A binder for this site has to cover greasy and aromatic side chains while accommodating the charged groups scattered among them, and burying a charge without a partner is costly. The target was the CREG-like beta-barrel domain-containing protein of a Candidatus Rokubacteria bacterium, and the binder was a nanobody, numbered sequentially along its chain. Every structure here was predicted, and every verdict on binding was computed from those structures rather than measured.

Target sequence: MSPPPAAPQPSYAERARKLVQLAPAGMLSTVSRRHAGHPFGSVMPYALDEQGTPLFLISAMAVHTQNLEADPRASLLVTPPDWSDNPLAGERVTLMGRAARVADDRQSVARAAYLDRHPEASQWADFGDFGFWWLEVADIYYVGGFGSMGWVTPAEYATARP

Starting nanobody, which had no reliably modelled pose: QVQLVESGGGLVQAGDSLRLSCAASGLTFRDYVMGWFRQAPGREREFVASINWDGRTVYGTDSVKGRFAISRDNAKNTMYLQMNSLKPEDTAVYYCAAYDAELPISPPIYWGQGTQVTVSS

Predicted structure:
């Protein structure tokens, strides 16, 4: 008697969505305003919309915010929260795109999504020096381990479920 | 122990000017992003202005921008808020605050006790 067919393997898009849903923060790279052309790294907590679009709550005074105001290009590197001693063996994803301020008519939606994931931020979310930003994703690179890697389109990423 | 102590508040008439000071101790002042917040009775605390280690400034509203000027003197560990053309709606307790420069995603981590500014019409 033949064994039943194997279940379909999760796509790289599905794996990427699961990872970004799991991790509470990533590493944001921005284009340095002070040192033109240099990448600048920040630890960045984020929330997600239903399509997996990263949402940030950031201060106008932060270096990464000043960088984004001058050049909106950014990437967000996401790793599992329980990183091992061998980080290159682990899963990771890079989301690349352009950061943009949340539109005025979307502020309450963004606030609700962010506070659902980071409820402690209710203490500062309404301070006037903080603002919500989306990372509008243009490309995705997923790595599941050695030899298991690939590019994911924004459409594949947005329609995948975590 | 970090302490932020505001001074310079008081009662003034509409159109007057005031200069607030915030004296800081117990921290390496030149490395901190510093800010002013205010709270009117029955209202939530609101952002007024902030200034980073290299003097770059942000102002909370267009009404404050152009009337108020934040500055710092790193040699004296002191931040200032020059408030010009004061209006009754500027009446509030004004708070000095310091941000964690390494974690710009969180609120100010140190706060002063506040100084009262009252602007009568």
């Amino acid at each position: 008697m033949s064994p039943p067919p194997a279940a379909p393997q999760p796509s790289y898009a599905e794996r990427a969505r699961k990872l970004v849903q799991l991790a509470p923060a990533g590493m944001l790279s921005t284009v340095s305003r002070r040192h033109a052309g240099h990448p600048f790294g920040s630890v960045m907590p984020y929330a997600l919309d239903e399509q997996g679009t990263p949402l940030f709550l950031i201060s106008a005074m932060a270096v990464h915010t000043q960088n984004l105001e001058a050049d909106p290009r950014a990437s967000l590197l996401v790793t599992p929260p329980d990183w091992s001693d061998n980080p290159l063996a682990g899963e990771r994803v890079t989301l690349m795109g352009r950061a943009a301020r949340v539109a005025d008519d979307r502020q309450s939606v963004a606030r609700a999504a962010y506070l659902d994931r980071h409820p402690e931020a209710s203490q500062w979310a309404d301070f006037g020096d903080f603002g919500f930003w989306w990372l509008e994703v243009a490309d995705i690179y997923y790595v599941g381990g050695f030899g298991s890697m690939g590019w994911v389109t924004p459409a594949e990423y947005a329609t995948a479920r975590p | 122990q970090v302490q932020l102590v505001e001074s310079g508040g008081g009662l003034v008439q509409a159109g007057d000017s005031l200069r607030l000071s915030c004296a800081a101790s117990g921290l390496t002042f030149r490395d901190y992003v510093m800010g002013w917040f205010r709270q009117a009775p029955g209202r939530e605390r609101e952002f007024v202005a902030s200034i980073n280690w290299d003097g770059r400034t942000v102002y909370g509203t267009d009404s404050v921008k152009g009337r108020f000027a934040i500055s710092r003197d790193n040699a004296k560990n002191t931040m200032y808020l020059q408030m010009n053309s004061l209006k009754p709606e500027d009446t509030a307790v004004y708070y000095c605050a310091a941000y964690d420069a390494e974690l710009p995603i969180s609120p100010p981590i140190y706060w002063g006790q506040g100084t009262q500014v009252t602007v009568s019409s």

Round 1 combined D54->E in CDR2 with A101->V and E102->D in CDR3, and the prediction flagged an affinity gain. A defined pose emerged, with E54 forming a salt bridge to target R33, while V101 and D102 made no steady contact. Glutamate's longer reach may have helped, but no substitution was tested alone. This became the working design.

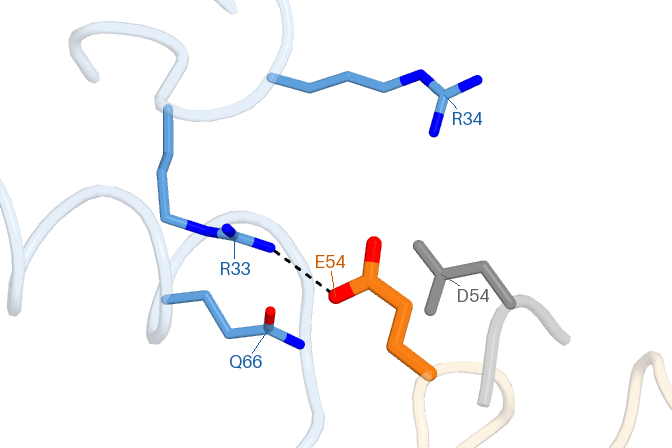
D54->E near target R33, R34 and Q66, with the old side chain gray, the new one orange and target residues blue. Throughout, dashed lines are the polar contacts of just the one model drawn; the text follows the consensus of the predictions, so the two can differ.

Round 2 tried R56->A in CDR2, and predicted binding was impaired. The arginine had lain against target M61 and Q66 and paired with target E69. Alanine has neither the length nor the charge for this, which probably explains why the pose became uncertain.

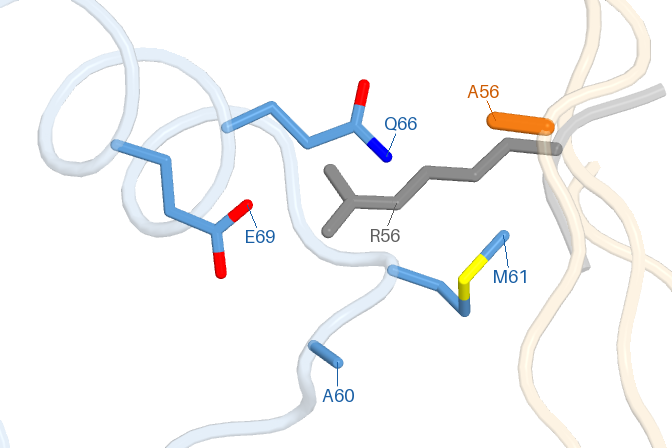
R56->A with target A60, M61, Q66 and E69.

With P107->I in CDR3, round 3 gained predicted strength over the working design. Proline had touched target W124, whereas isoleucine reached target F130 too, suggesting that a larger nonpolar side chain suited these rings. Elsewhere, binder S50 gained a hydrogen bond to target D129, and binder I105 lost its backbone bond to target W124. The substitution was kept.

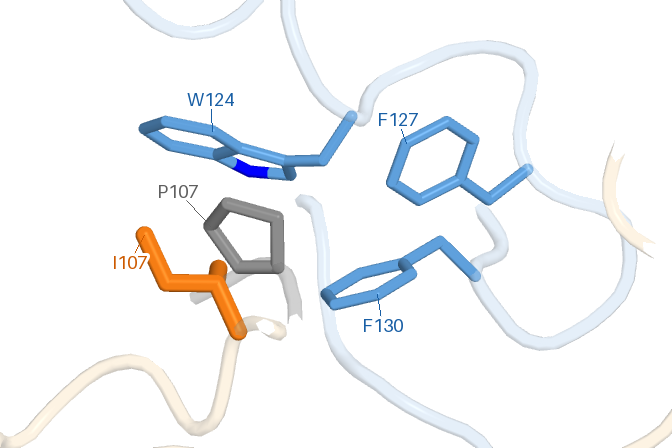
P107->I with target W124, F127 and F130.

Round 4 evaluated V33->F in CDR1 with E54->R and I107->V, giving a far looser predicted binder with no dependable pose. V33 had rested on target M61, where a ring might not fit. Arginine at 54 would face the like charge of target R33, and valine offered target W124 and F130 less surface. Any of these could have contributed.

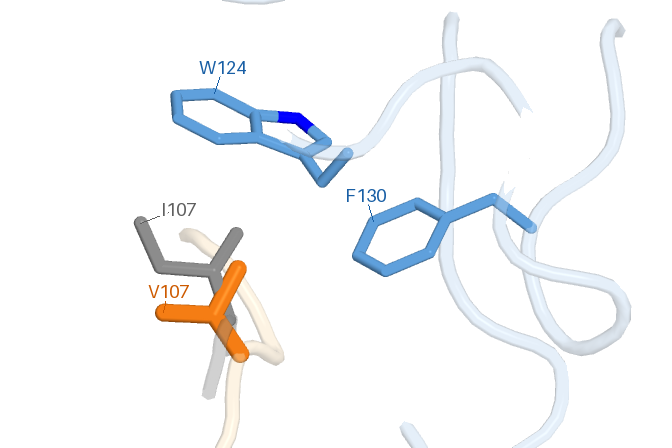
I107->V with target W124 and F130.

In round 5, E54->V, Y99->R, P104->A and I105->N greatly weakened predicted binding, leaving the pose unresolved. E54 had paired with target R33, and in CDR3, Y99 had hydrogen-bonded to target D129, P104 had touched target V43, and I105 had covered target P45 and W124. Polar and nonpolar contacts were altered together, so the cause could not be isolated.

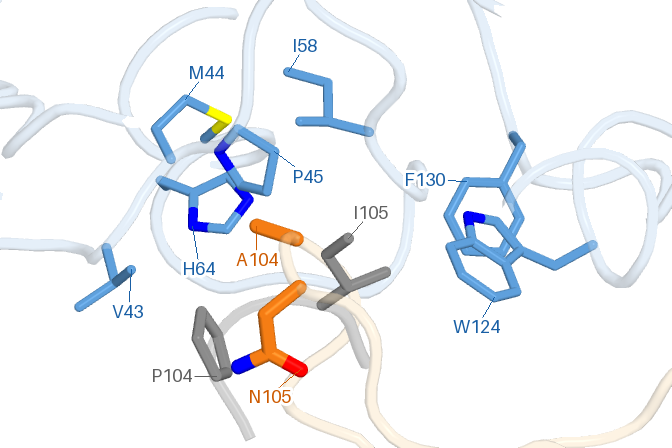
I105->N and P104->A with target V43, P45, H64 and W124.

The round 6 variant, carrying W53->F, R56->L, Y99->L and S106->G, looked like a worse binder in the model. The pose shifted, and F53 lacked the tryptophan's contact with target V63. L56 still touched target M61 but could not pair with target E69, and L99 had no hydroxyl for target D129. Binder I107 also left its aromatic partners. New contacts from binder V101 and D102 apparently did not compensate.

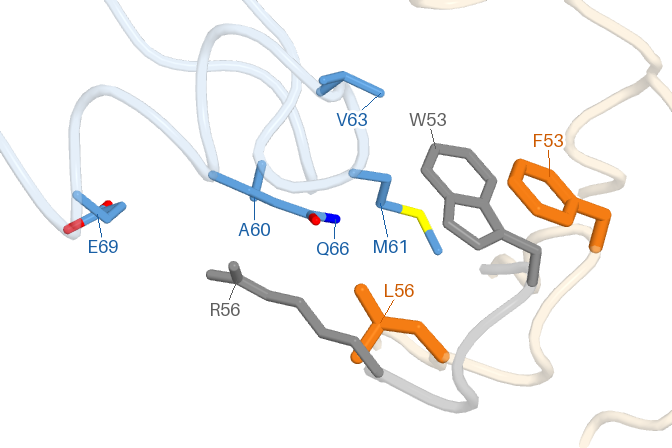
R56->L and W53->F with target M61, V63 and E69.

Round 7 introduced N52->D, R56->H, V58->Y and Y99->V, and the prediction flagged a large affinity loss, with no trustworthy pose. The old CDR2 residues had all leaned on target M61. Placing a charge and a bulky ring beside that methionine may have been costly, as may removing the partners of target E69 and D129.

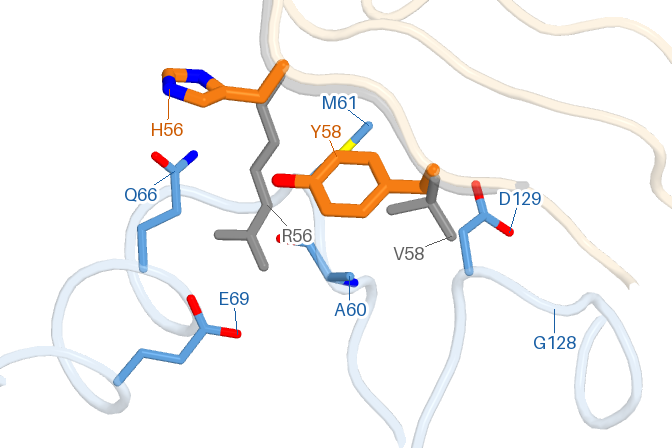
V58->Y and R56->H, laid onto the earlier design's pose, with target M61, E69 and D129.

Round 8 changed CDR2 with S50->R, W53->V and V58->T, and predicted binding was severely impaired. The model could not settle on a pose. Arginine might seem a natural partner for target D129, but it may have been too large for the space where serine had bonded to that residue. Valine also offered target V63 less surface, and threonine put a hydroxyl beside target M61.

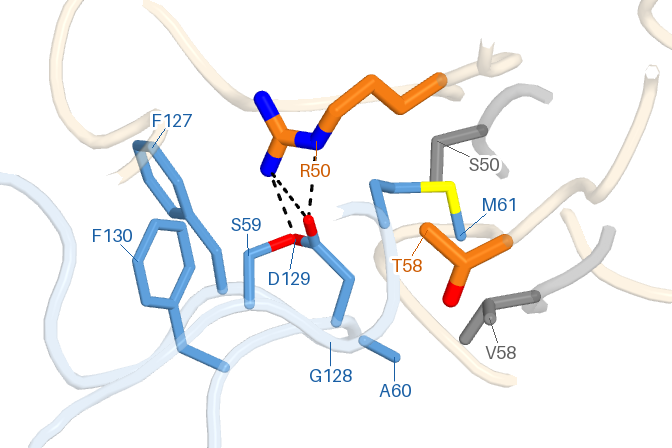
V58->T and S50->R with target M61 and D129.

Round 9 tested I107->V alone, and the modelled interaction lost strength against the working design. Valine still touched target W124 and F130, but binder I105 lost contact with target P45. One methyl group seemed to matter, perhaps by filling space and positioning the neighbouring loop.

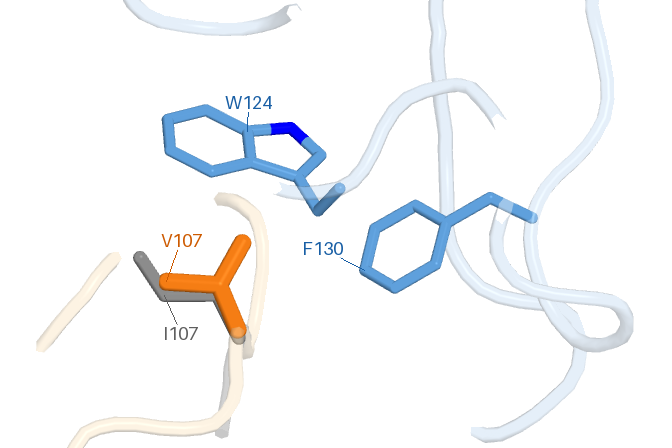
I107->V with target W124 and F130.

Round 10 evaluated V58->R, I105->F, S106->N and I107->L, yielding a much looser predicted binder without a reliable pose. S106 had only grazed the target, but V58 had sat against target M61 and D129, and both isoleucines against target W124. Larger or differently branched side chains may have fitted these spaces poorly.

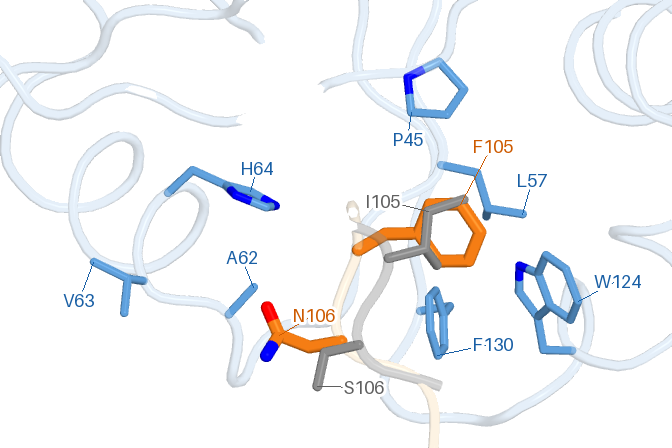
I105->F and S106->N with target P45, W124 and F130.

In round 11, V33->I, N52->Y, R56->W and I105->F sharply weakened predicted binding, and no convincing pose remained. Binder positions 33, 52 and 56 all bordered target M61, so enlarging them together may have crowded it. Tryptophan also could not replace the salt bridge to target E69.

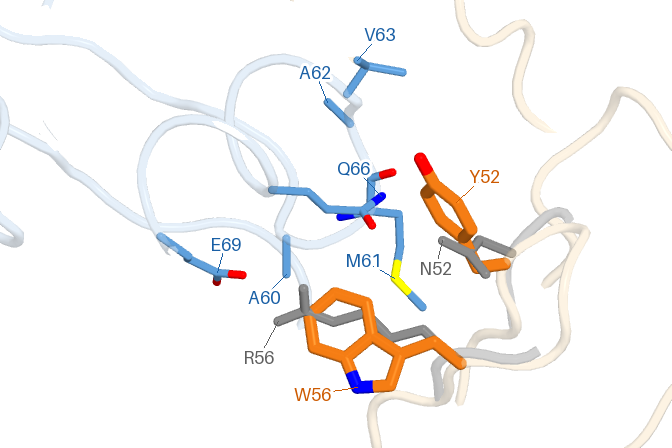
R56->W and N52->Y, laid onto the earlier design's pose, with target M61 and E69.

The round 12 variant, with I51->P, V58->A, I107->L and P108->V, looked like a far worse binder in the prediction, and its placement was uncertain. I51 had only brushed target M61, but proline could have distorted the binder's backbone there. The other substitutions altered packing against target M61, W124, F130 and F127, leaving several possible causes.

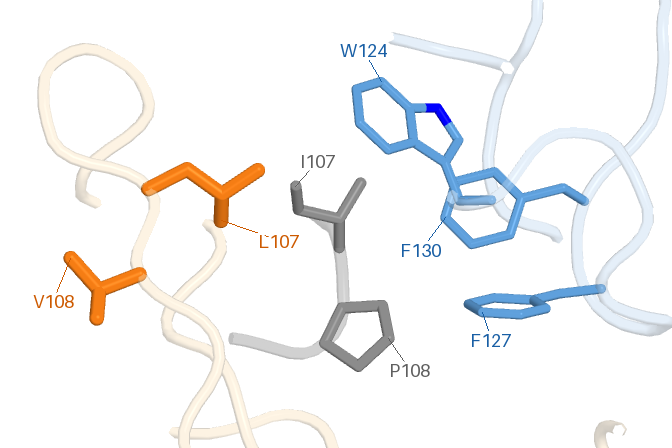
I107->L and P108->V, laid onto the earlier design's pose, with target W124, F127 and F130.

Round 13 tried R56->H alone, and the prediction flagged an affinity loss. Histidine, shorter and mostly neutral, stayed against target M61 but lost the salt bridge to target E69. A new bridge from binder E54 to target R34 did not offset this. Together with the alanine result, this suggested that arginine's reach and charge mattered beyond its packing.

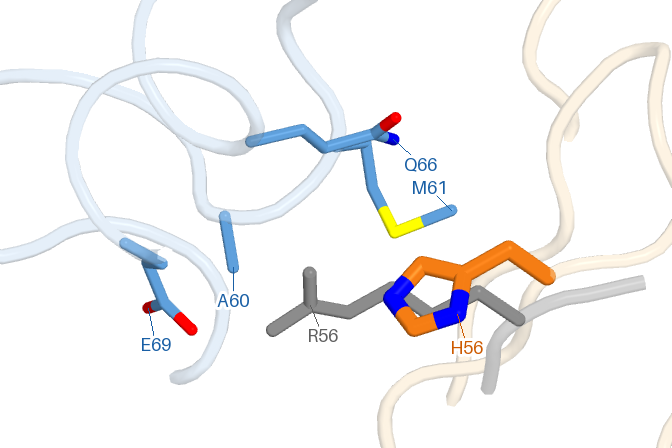
R56->H with target M61 and E69.

Round 14 made the single substitution Y99->M, and predicted binding was badly impaired, with the pose no longer secure. Tyrosine had both pressed against target D129 and hydrogen-bonded to it. Methionine is sizeable but lacks the rigid ring and the hydroxyl, so one or both were probably important.

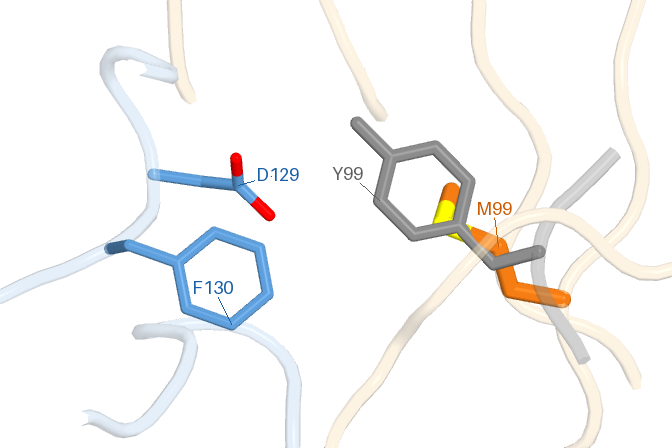
Y99->M with target D129 and F130.

With W53->Y, I105->L, S106->N and P108->K, round 15 gained greatly in predicted strength over the working design. The new side chains explained little: Y53 and K108 had no steady contacts where their predecessors had touched target V63 and F127, L105 kept target P45 but not W124, and N106 only skimmed target E120 and W124.

The pose shifted, however, bringing binder Y99 against target F127 and F130 and binder R56 against target A60. The gain may have come from this reseating, even though the links from binder E54 to target R33 and binder S50 to target D129 were lost. All four substitutions were carried forward.

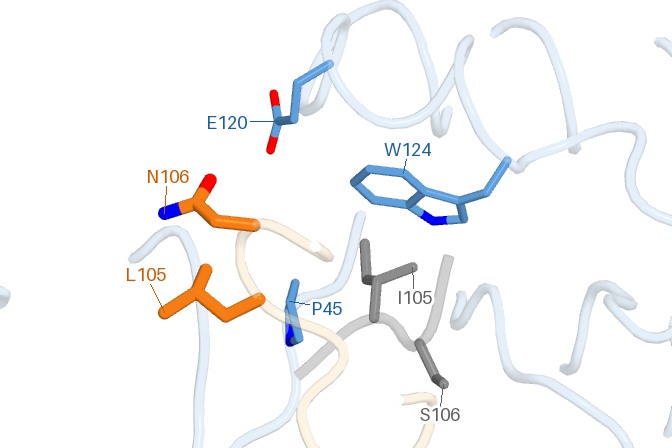
I105->L and S106->N, with the old binder laid onto the new pose, near target P45, E120 and W124.

Round 16 evaluated Y99->R, P104->T and L105->I, producing a far looser predicted binder. R99 formed a salt bridge with target D129 and still touched target F127 and F130, while I105 stayed on target P45. However, T104 gave up the proline's packing on target M44, P45 and H64, and binder V101 and D102 lost contacts too. The added charge pair apparently could not make up for a less well seated CDR3.

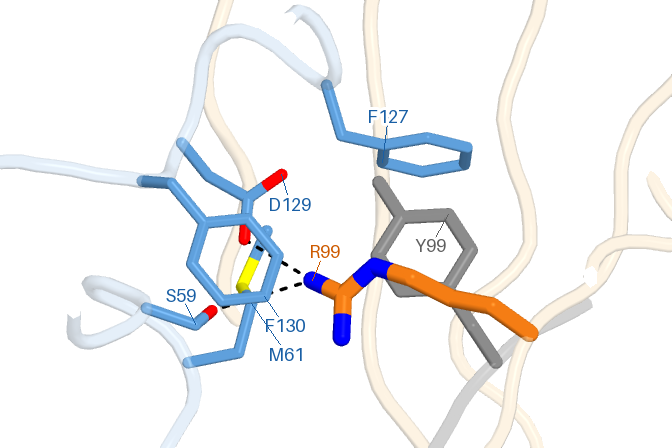
Y99->R with target S59, F127, D129 and F130.

In round 17, R56->N, T57->F and L105->V weakened predicted binding. Asparagine made no steady contact, whereas arginine had bonded to the backbone of target A60 and paired with target E69. F57 settled against target M61 and V105 retained target P45, but binder V58 lost its packing. The loss was consistent with the other replacements of R56, though not isolated to it.

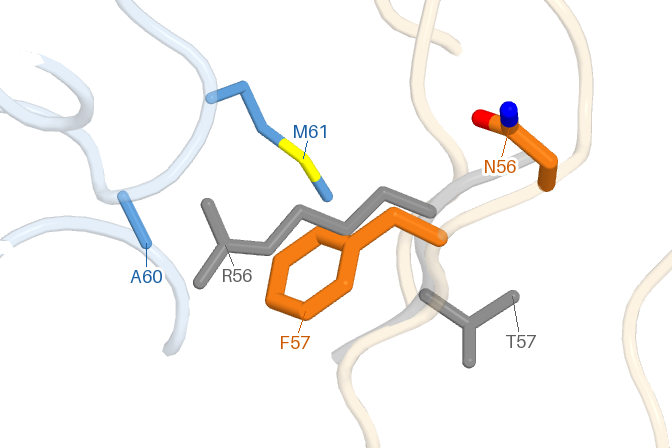
R56->N and T57->F, with the old binder laid onto the new pose, near target A60 and M61.

The best design overall came from round 15, with a confidently modelled interface and far better predicted binding than the start. It carried W53->Y, D54->E, A101->V, E102->D, I105->L, S106->N, P107->I and P108->K.

Final sequence: QVQLVESGGGLVQAGDSLRLSCAASGLTFRDYVMGWFRQAPGREREFVASINYEGRTVYGTDSVKGRFAISRDNAKNTMYLQMNSLKPEDTAVYYCAAYDVDLPLNIKIYWGQGTQVTVSS

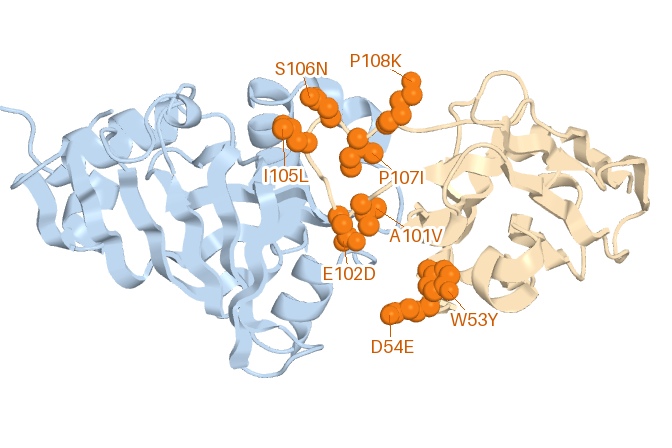
The final complex, with the target pale blue, the binder pale orange and side chains that differ from the start as orange spheres.

The predictions favor a binder that covers the target's nonpolar patches while satisfying the acids beside them. Single substitutions supported arginine at binder position 56 for target E69, tyrosine at 99 for target D129, and isoleucine at 107 for target W124 and F130. Support for the rest came from contacts and combined substitutions. Compact V33, N52, V58 and V101 surrounded target M61, P104 and L105 covered target P45, and D102 bonded to the backbone of target V63. Binder F37, F47, Y99, I109 and W111 enclosed target F127.

The predictions argue against shortening or neutralizing binder R56, replacing Y99 or trimming I107 and, less certainly, against enlarging the compact residues around target M61 or giving up P104. They favor close packing across the whole site over a salt bridge gained at its expense.